Q: The target is a dinitrogenase iron-molybdenum cofactor biosynthesis domain-containing protein from Thermotogota.

Target sequence: MKVLVTAEGDTAQASVCGRLARAPYFLIYDTQTEQWTSYANPYQQEHGMGSRFAQFAAQKGVQVVLGAAPGPNAKAALDTLGIKFALATGVTAQEALSQYLATHA

Starting binder: DPFLDGAFDWFLEVAREELGEPLTPRTRRAMQREFFRRMRRALRRHGGLIPGEELERIARRHARDPAFRRAVERLARQ

Co-folded model of the target and the binder:
Amino acid sequence: MKVLVTAEGDTAQASVCGRLARAPYFLIYDTQTEQWTSYANPYQQEHGMGSRFAQFAAQKGVQVVLGAAPGPNAKAALDTLGIKFALATGVTAQEALSQYLATHA
Amino acid sequence: DPFLDGAFDWFLEVAREELGEPLTPRTRRAMQREFFRRMRRALRRHGGLIPGEELERIARRHARDPAFRRAVERLARQ
Repeated sequence: MKVLVTAEGDTAQASVCGRLARAPYFLIYDTQTEQWTSYANPYQQEHGMGSRFAQFAAQKGVQVVLGAAPGPNAKAALDTLGIKFALATGVTAQEALSQYLATHA
Repeated sequence: DPFLDGAFDWFLEVAREELGEPLTPRTRRAMQREFFRRMRRALRRHGGLIPGEELERIARRHARDPAFRRAVERLARQ
């Protein structure tokens, strides 16, 4: 499965970012390959990006997003696309991933 | 705090039926403060990660909790 973490930097050691759709980086971990892939957010400066964020996650095959709680538009889009979320704060992307997998793997 | 601001917006949306009428700015601020206090405690208990479905259950429980409503009213009068 693929897990997306919204992050302040482009490595798994970066802190989780509290600006879901406006985070500077999206980090995707694939549990099958055990690899992280980093994406710089091209829409960071735009408004109303919750639906685009959810579509990006779906296009990448993401099943769960770790980060801030989504606003209403992002939540509605994630629900429609069957993508779950978890609130993750005070941790790095690797720590959030490890905690999530420990309870859901 | 952007993590908790988003979580409060989530709380207001998820629990709107339980909250009822629109909040005055003063009551909204008081509710946000009490919500943040409770969420920080919940995050410490969960180790920094709360699944979305559990966050929804927590939000609805707080919206229905008379103690939460009384704490909000007390803070709003300060």

A: All structures and binding effects here are model predictions, not experimental findings.

Q: Would the Q32R mutant be preferred over the starting binder?

A: No, the two are predicted to bind about equally. Neither glutamine nor arginine at this spot in the binder's second helix keeps steady contact with the target. The starting design remains the incumbent.

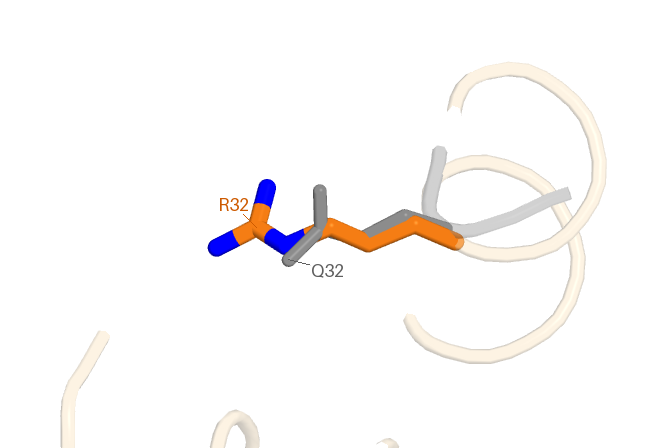
Q32R, with the old side chain gray and the new one orange; target residues, blue in these close-ups, are too distant to appear. These views use one predicted model apiece and draw its polar contacts as dashes; the text counts only contacts that most of the models share.

Q: How does L55D bind compared with the incumbent?

A: Far more weakly, by prediction. Leu55, in the binder's third helix, rests against the target's Phe85, while the aspartate mutant has no reliable bound arrangement. Putting a charge against an aromatic ring probably spoils a hydrophobic contact.

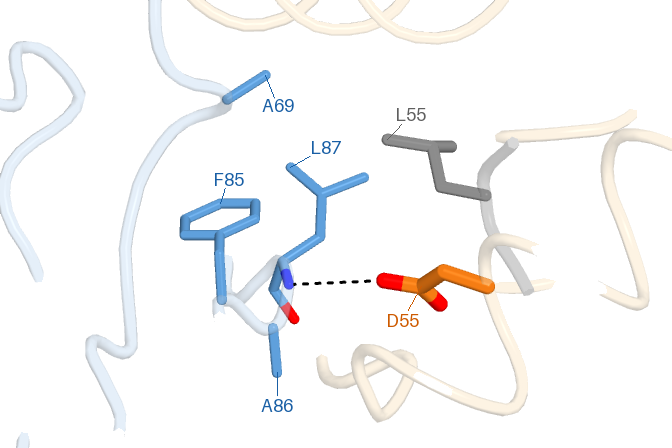
L55D beside target residues Ala69, Phe85, Ala86 and Leu87.

Q: Does P51L improve the fit at the interface?

A: Yes, predicted binding improves. Pro51, on the binder's strand, only grazes the target's Phe85, Ala86 and His104. Leucine reaches the target's Tyr100, whose ring likely suits the longer nonpolar side chain. The binder's Val14 also gains contact with the target's Lys75. This mutant becomes the incumbent.

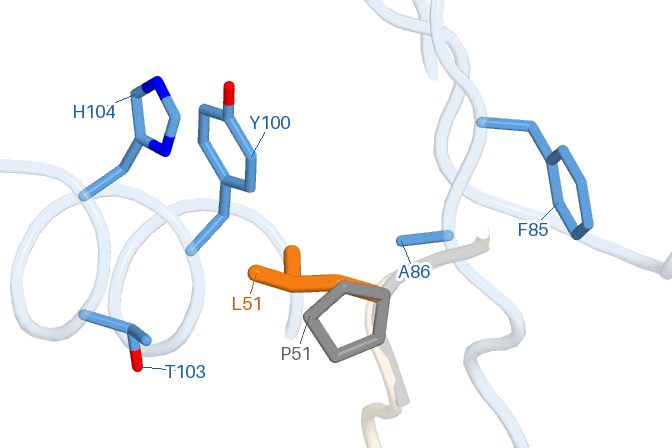
P51L with target residues Phe85, Ala86, Tyr100 and His104.

Q: Would L49F be favored over that incumbent?

A: Yes, it is predicted to bind better. Leu49, on the same strand, touches the target's Ala86, Ala96, Gln99 and Tyr100. Phenylalanine trades Ala96 for Ala88 and plausibly fills this largely nonpolar site more fully.

Elsewhere, the binder's Phe3 gains contact with the target's Gly67 and Leu87 and a backbone hydrogen bond to Ala69. The binder's Val14, Gly47 and Leu55 lose their links to the target's Lys75, Gln99 and Phe85, respectively. L49F is carried forward alongside P51L.

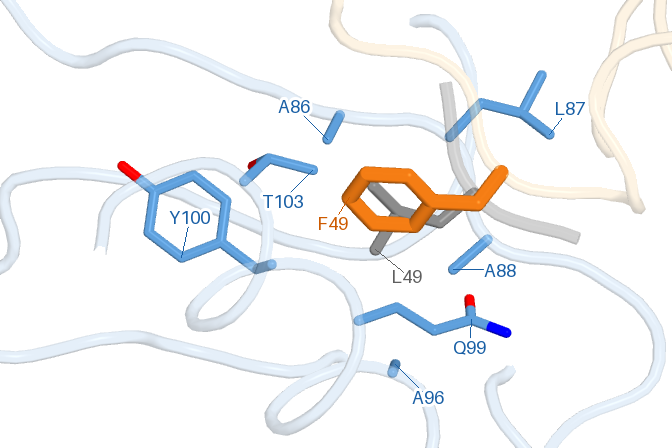
L49F among target residues Ala86, Ala88, Ala96, Gln99 and Tyr100.

Q: How does F49E compare?

A: It is expected to bind far more weakly, and no dependable complex emerges. Glutamate removes the ring that lies against the target's Ala86, Ala88, Gln99 and Tyr100, and its charge is probably costly to bury there.

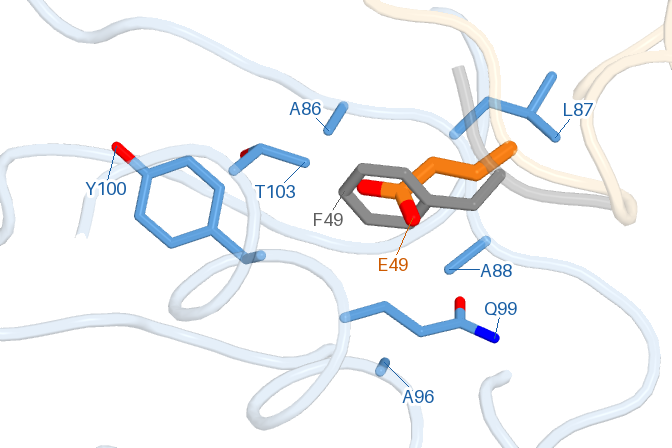
F49E, laid onto the earlier design's pose, near target residues Ala86, Ala88, Gln99 and Tyr100.

Q: Does E56R make the surfaces more complementary?

A: No, modelled binding worsens sharply. Glu56, in the binder's third helix, forms a salt bridge with the target's Lys75. Arginine puts a positive charge near that lysine, likely turning attraction into repulsion. The binder's Leu55 regains the target's Phe85, but its Phe3 loses Leu87 and its Trp10 loses a hydrogen bond to the backbone of Pro70.

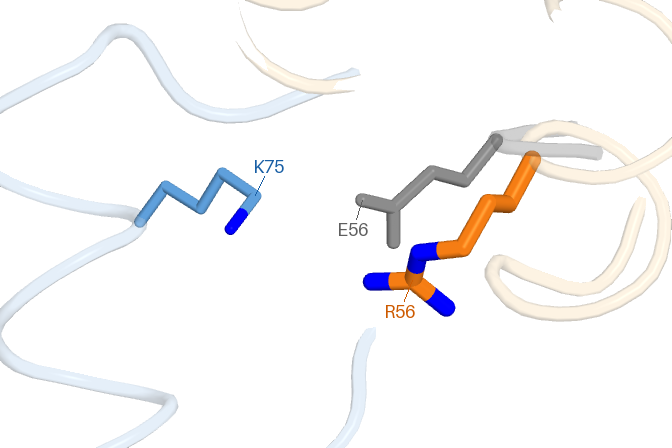
E56R next to the target's Lys75.

Q: Would W10F be preferred over the incumbent?

A: Yes, it is computed to bind better. Trp10, in the binder's first helix, lies against the target's Ala69, Pro70, Lys75 and Phe85. Phenylalanine keeps these contacts while giving up the hydrogen bond to Pro70's backbone, so that bond appears dispensable.

The smaller ring may let the helix settle differently. The binder's Glu13, Val14 and Leu55 pick up the target's Pro72, Lys75 and Phe85, respectively, while its Phe3 loses Gly67, Ala88 and the backbone bond to Ala69. W10F joins P51L and L49F in the incumbent.

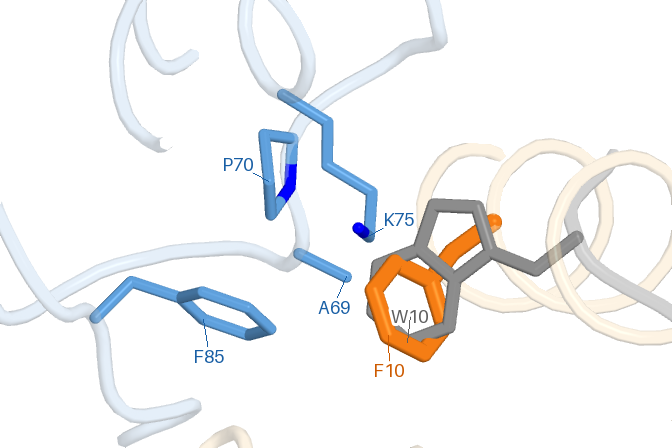
W10F with target residues Ala69, Pro70, Lys75 and Phe85.

Q: How well does P2E bind by comparison?

A: About as well, in the prediction. Pro2, at the start of the binder's first helix, touches the target's Gly18. Glutamate keeps that contact and forms a salt bridge with the target's Arg19, but also approaches the target's negatively charged Glu8. The effects may cancel, and the incumbent stays.

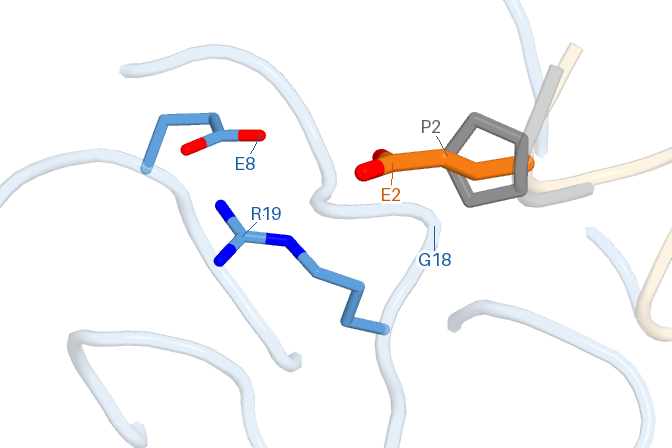
P2E near target residues Glu8, Gly18 and Arg19.

Q: Does E53D improve the interface?

A: No, predicted binding is essentially unchanged. Glu53, in the binder's third helix, makes a salt bridge with the target's Lys84, which the shorter aspartate scarcely reaches. That pairing seems to contribute little, so there is no reason to adopt the mutation.

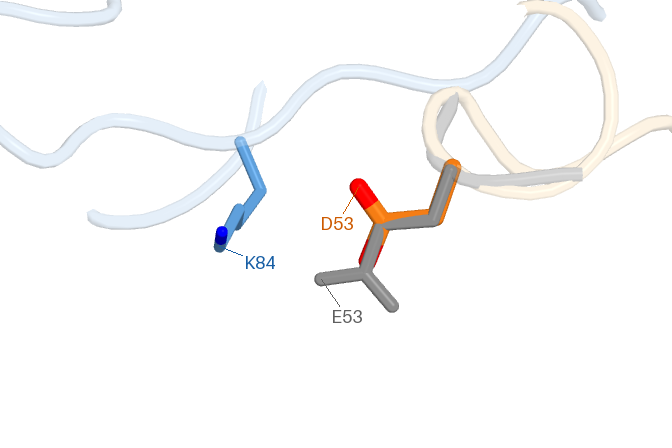
E53D beside the target's Lys84.

Q: Would F49V be chosen over the incumbent?

A: No, the incumbent is predicted to bind better. Valine keeps the target's Ala88 and Gln99 and adds Ala96, but loses Ala86 and Tyr100. It is nonpolar yet probably too small to span the site. The binder's Phe3 gains the target's Ala88, while its Pro2, Val14 and Leu55 lose their contacts.

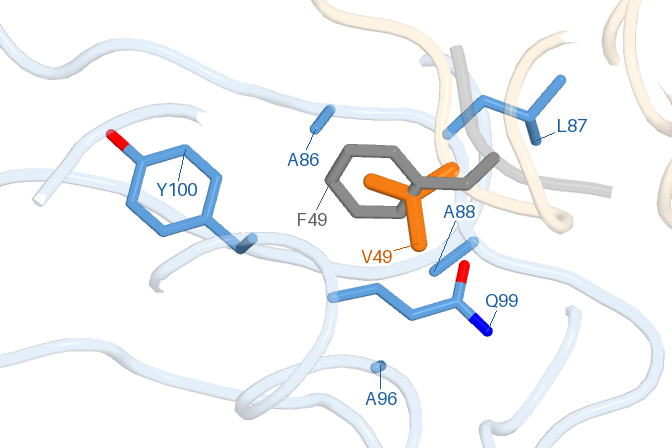
F49V among target residues Ala86, Ala88, Ala96, Gln99 and Tyr100.

Q: How does G48R engage the target, relative to the incumbent?

A: More weakly, according to the prediction. Gly48, in the loop before the binder's strand, shares a backbone hydrogen bond with the target's Thr89. Arginine keeps it, adding packing and further hydrogen bonding with that threonine. However, the binder's Leu43 loses the target's Leu87 and its Phe49 loses Ala88, suggesting that a side chain here disturbs the loop.

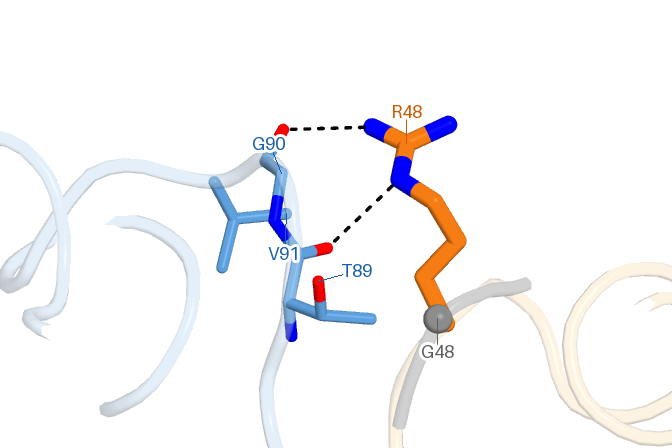
G48R with target residues Thr89, Gly90 and Val91.

Q: Does G6V give a better fit?

A: No, computed binding is much worse. Gly6, in the binder's first helix, just brushes the target's Ala69. Valine makes only glancing contact with the target's Gly18, Ala68 and Ala69, and the binder's Pro2 loses Gly18. These small changes do not explain so large a drop, though a branched side chain may hold the helix away from the surface.

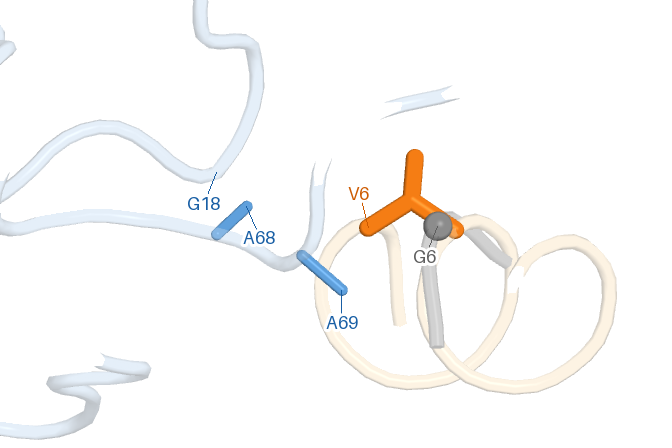
G6V near target residues Gly18, Ala68 and Ala69.

Q: Would P2L be preferred?

A: No, neither has a clear predicted advantage. Leucine extends proline's contact with the target's Gly18 to Arg19, and the binder's Leu55 gains the target's Leu87. As with glutamate, extra contact from this end of the helix brings no evident benefit, so Pro2 stays.

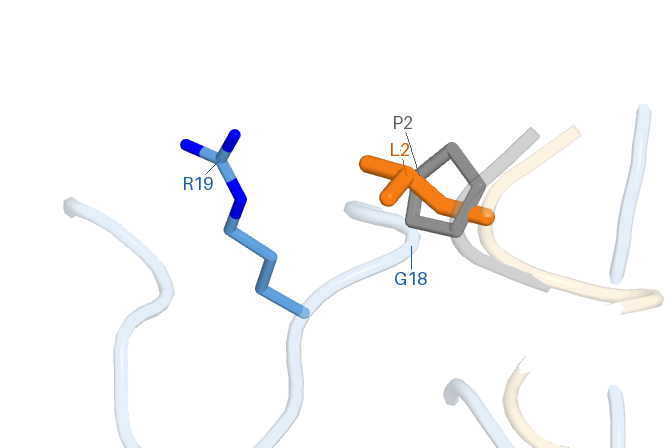
P2L beside target residues Gly18 and Arg19.

Q: How does F49D bind next to the incumbent?

A: It is predicted to bind far more weakly, with no trustworthy placement on the target. Like glutamate, aspartate replaces the ring against the target's Ala86, Ala88, Gln99 and Tyr100 with a negative charge, which this site apparently cannot accommodate.

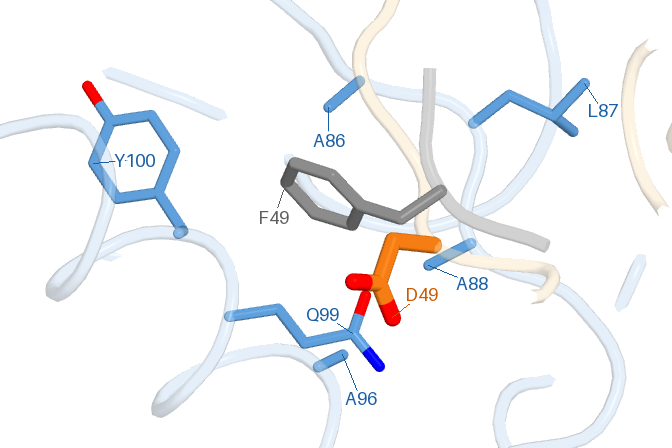
F49D, laid onto the earlier design's pose, near target residues Ala86, Ala88, Gln99 and Tyr100.

Q: Does F3Y improve complementarity?

A: No, predicted binding worsens. Phe3, in the binder's first helix, nestles among the target's Val16, Cys17, Gly18, Ala68, Leu87 and Thr89. Tyrosine keeps most of this packing and hydrogen-bonds to the backbone of the target's Val16, Gly18 and Ala88. Those bonds may not repay the cost of stripping water from the hydroxyl and fitting it into the pocket.

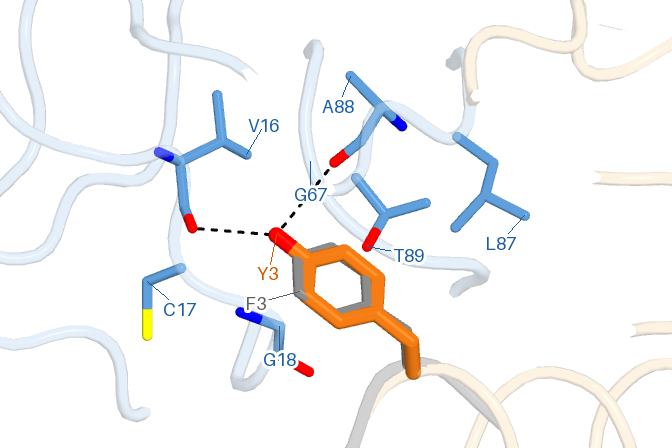
F3Y among target residues Val16, Cys17, Gly18, Leu87, Ala88 and Thr89.

Q: Would F49W be favored over the incumbent?

A: No, the incumbent is expected to bind far better. Tryptophan touches the same target residues as phenylalanine, namely Ala86, Ala88, Gln99 and Tyr100, while the binder's Phe3 loses the target's Ala68. The contacts alone do not account for the size of the loss, but the larger ring may be too bulky.

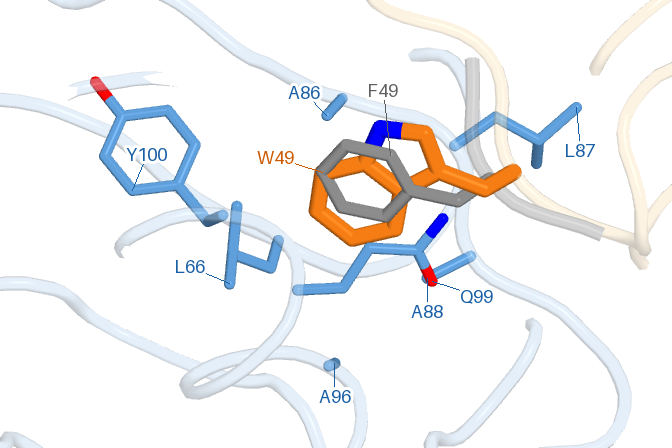
F49W with target residues Leu66, Ala86, Ala88, Gln99 and Tyr100.

Q: How does I50Q compare in binding?

A: It is modelled as far weaker. Ile50, on the binder's strand, both leans on the target's Leu87 and hydrogen-bonds with it backbone to backbone. Glutamine loses these interactions and only skims the target's Ala86 and Leu87. Isoleucine is nonpolar and favors strand geometry, so it probably helps hold the two strands together.

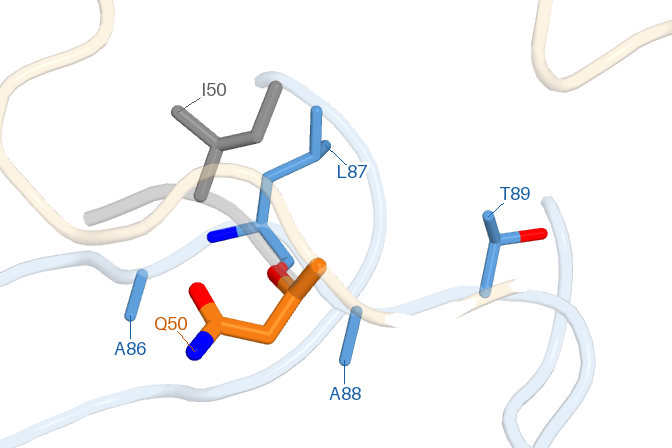
I50Q beside target residues Ala86, Leu87, Ala88 and Thr89.

Q: Does G48F improve the fit?

A: No, predicted binding declines. Phenylalanine retains the loop's backbone hydrogen bond with the target's Thr89 and adds packing against it, so the contacts offer no explanation. Since arginine also does worse here, the loop may need a backbone shape that glycine adopts most easily.

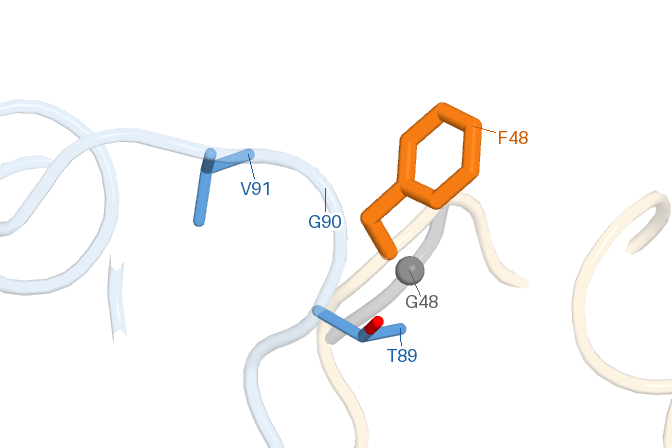
G48F near target residues Thr89, Gly90 and Val91.

Q: Which design is best overall?

A: The one carrying P51L, L49F and W10F. It is predicted to bind far better than the starting design, with a confidently modelled interface.

Final binder: DPFLDGAFDFFLEVAREELGEPLTPRTRRAMQREFFRRMRRALRRHGGFILGEELERIARRHARDPAFRRAVERLARQ

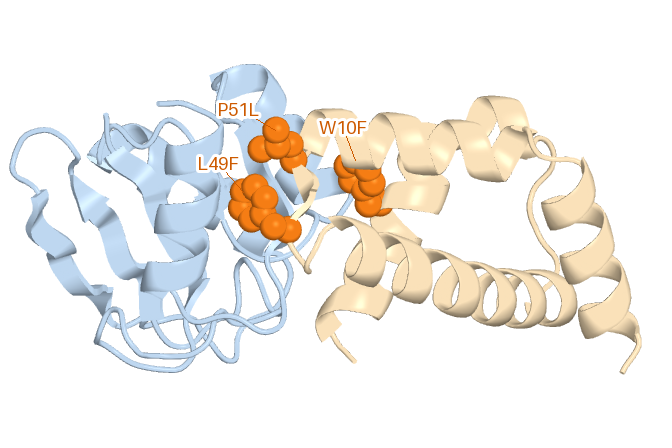
The final complex, with the target pale blue, the binder pale orange and the side chains changed by W10F, L49F and P51L as orange spheres.

Q: What does this target want from a binder?

A: The predictions favor a short strand paired with the target's Phe85 to Thr89 stretch, through backbone hydrogen bonds from the binder's Gly48, Ile50 and Gly52, with well-sized nonpolar side chains around it. On the binder, position 49 does best with phenylalanine against the target's Ala86, Ala88, Gln99 and Tyr100. The binder's Ile50 covers the target's Leu87, its Leu51 reaches Tyr100 and His104, and its Leu55 rests on Phe85.

In the binder's first helix, they favor phenylalanine over tyrosine at position 3, by the target's Val16 to Gly18 loop, and over tryptophan at position 10, by the target's Pro70, Lys75 and Phe85. Binder positions 2, 32 and 53 tolerate the substitutions tried.

On the binder, the predictions argue against acidic residues at 49 or 55, valine or tryptophan at 49, glutamine at 50, arginine at 56 near the target's Lys75, and bulky replacements for Gly6 or Gly48. Added hydrogen bonds or salt bridges bring no predicted gain in these mutants, whereas each improvement comes from refitting a nonpolar side chain.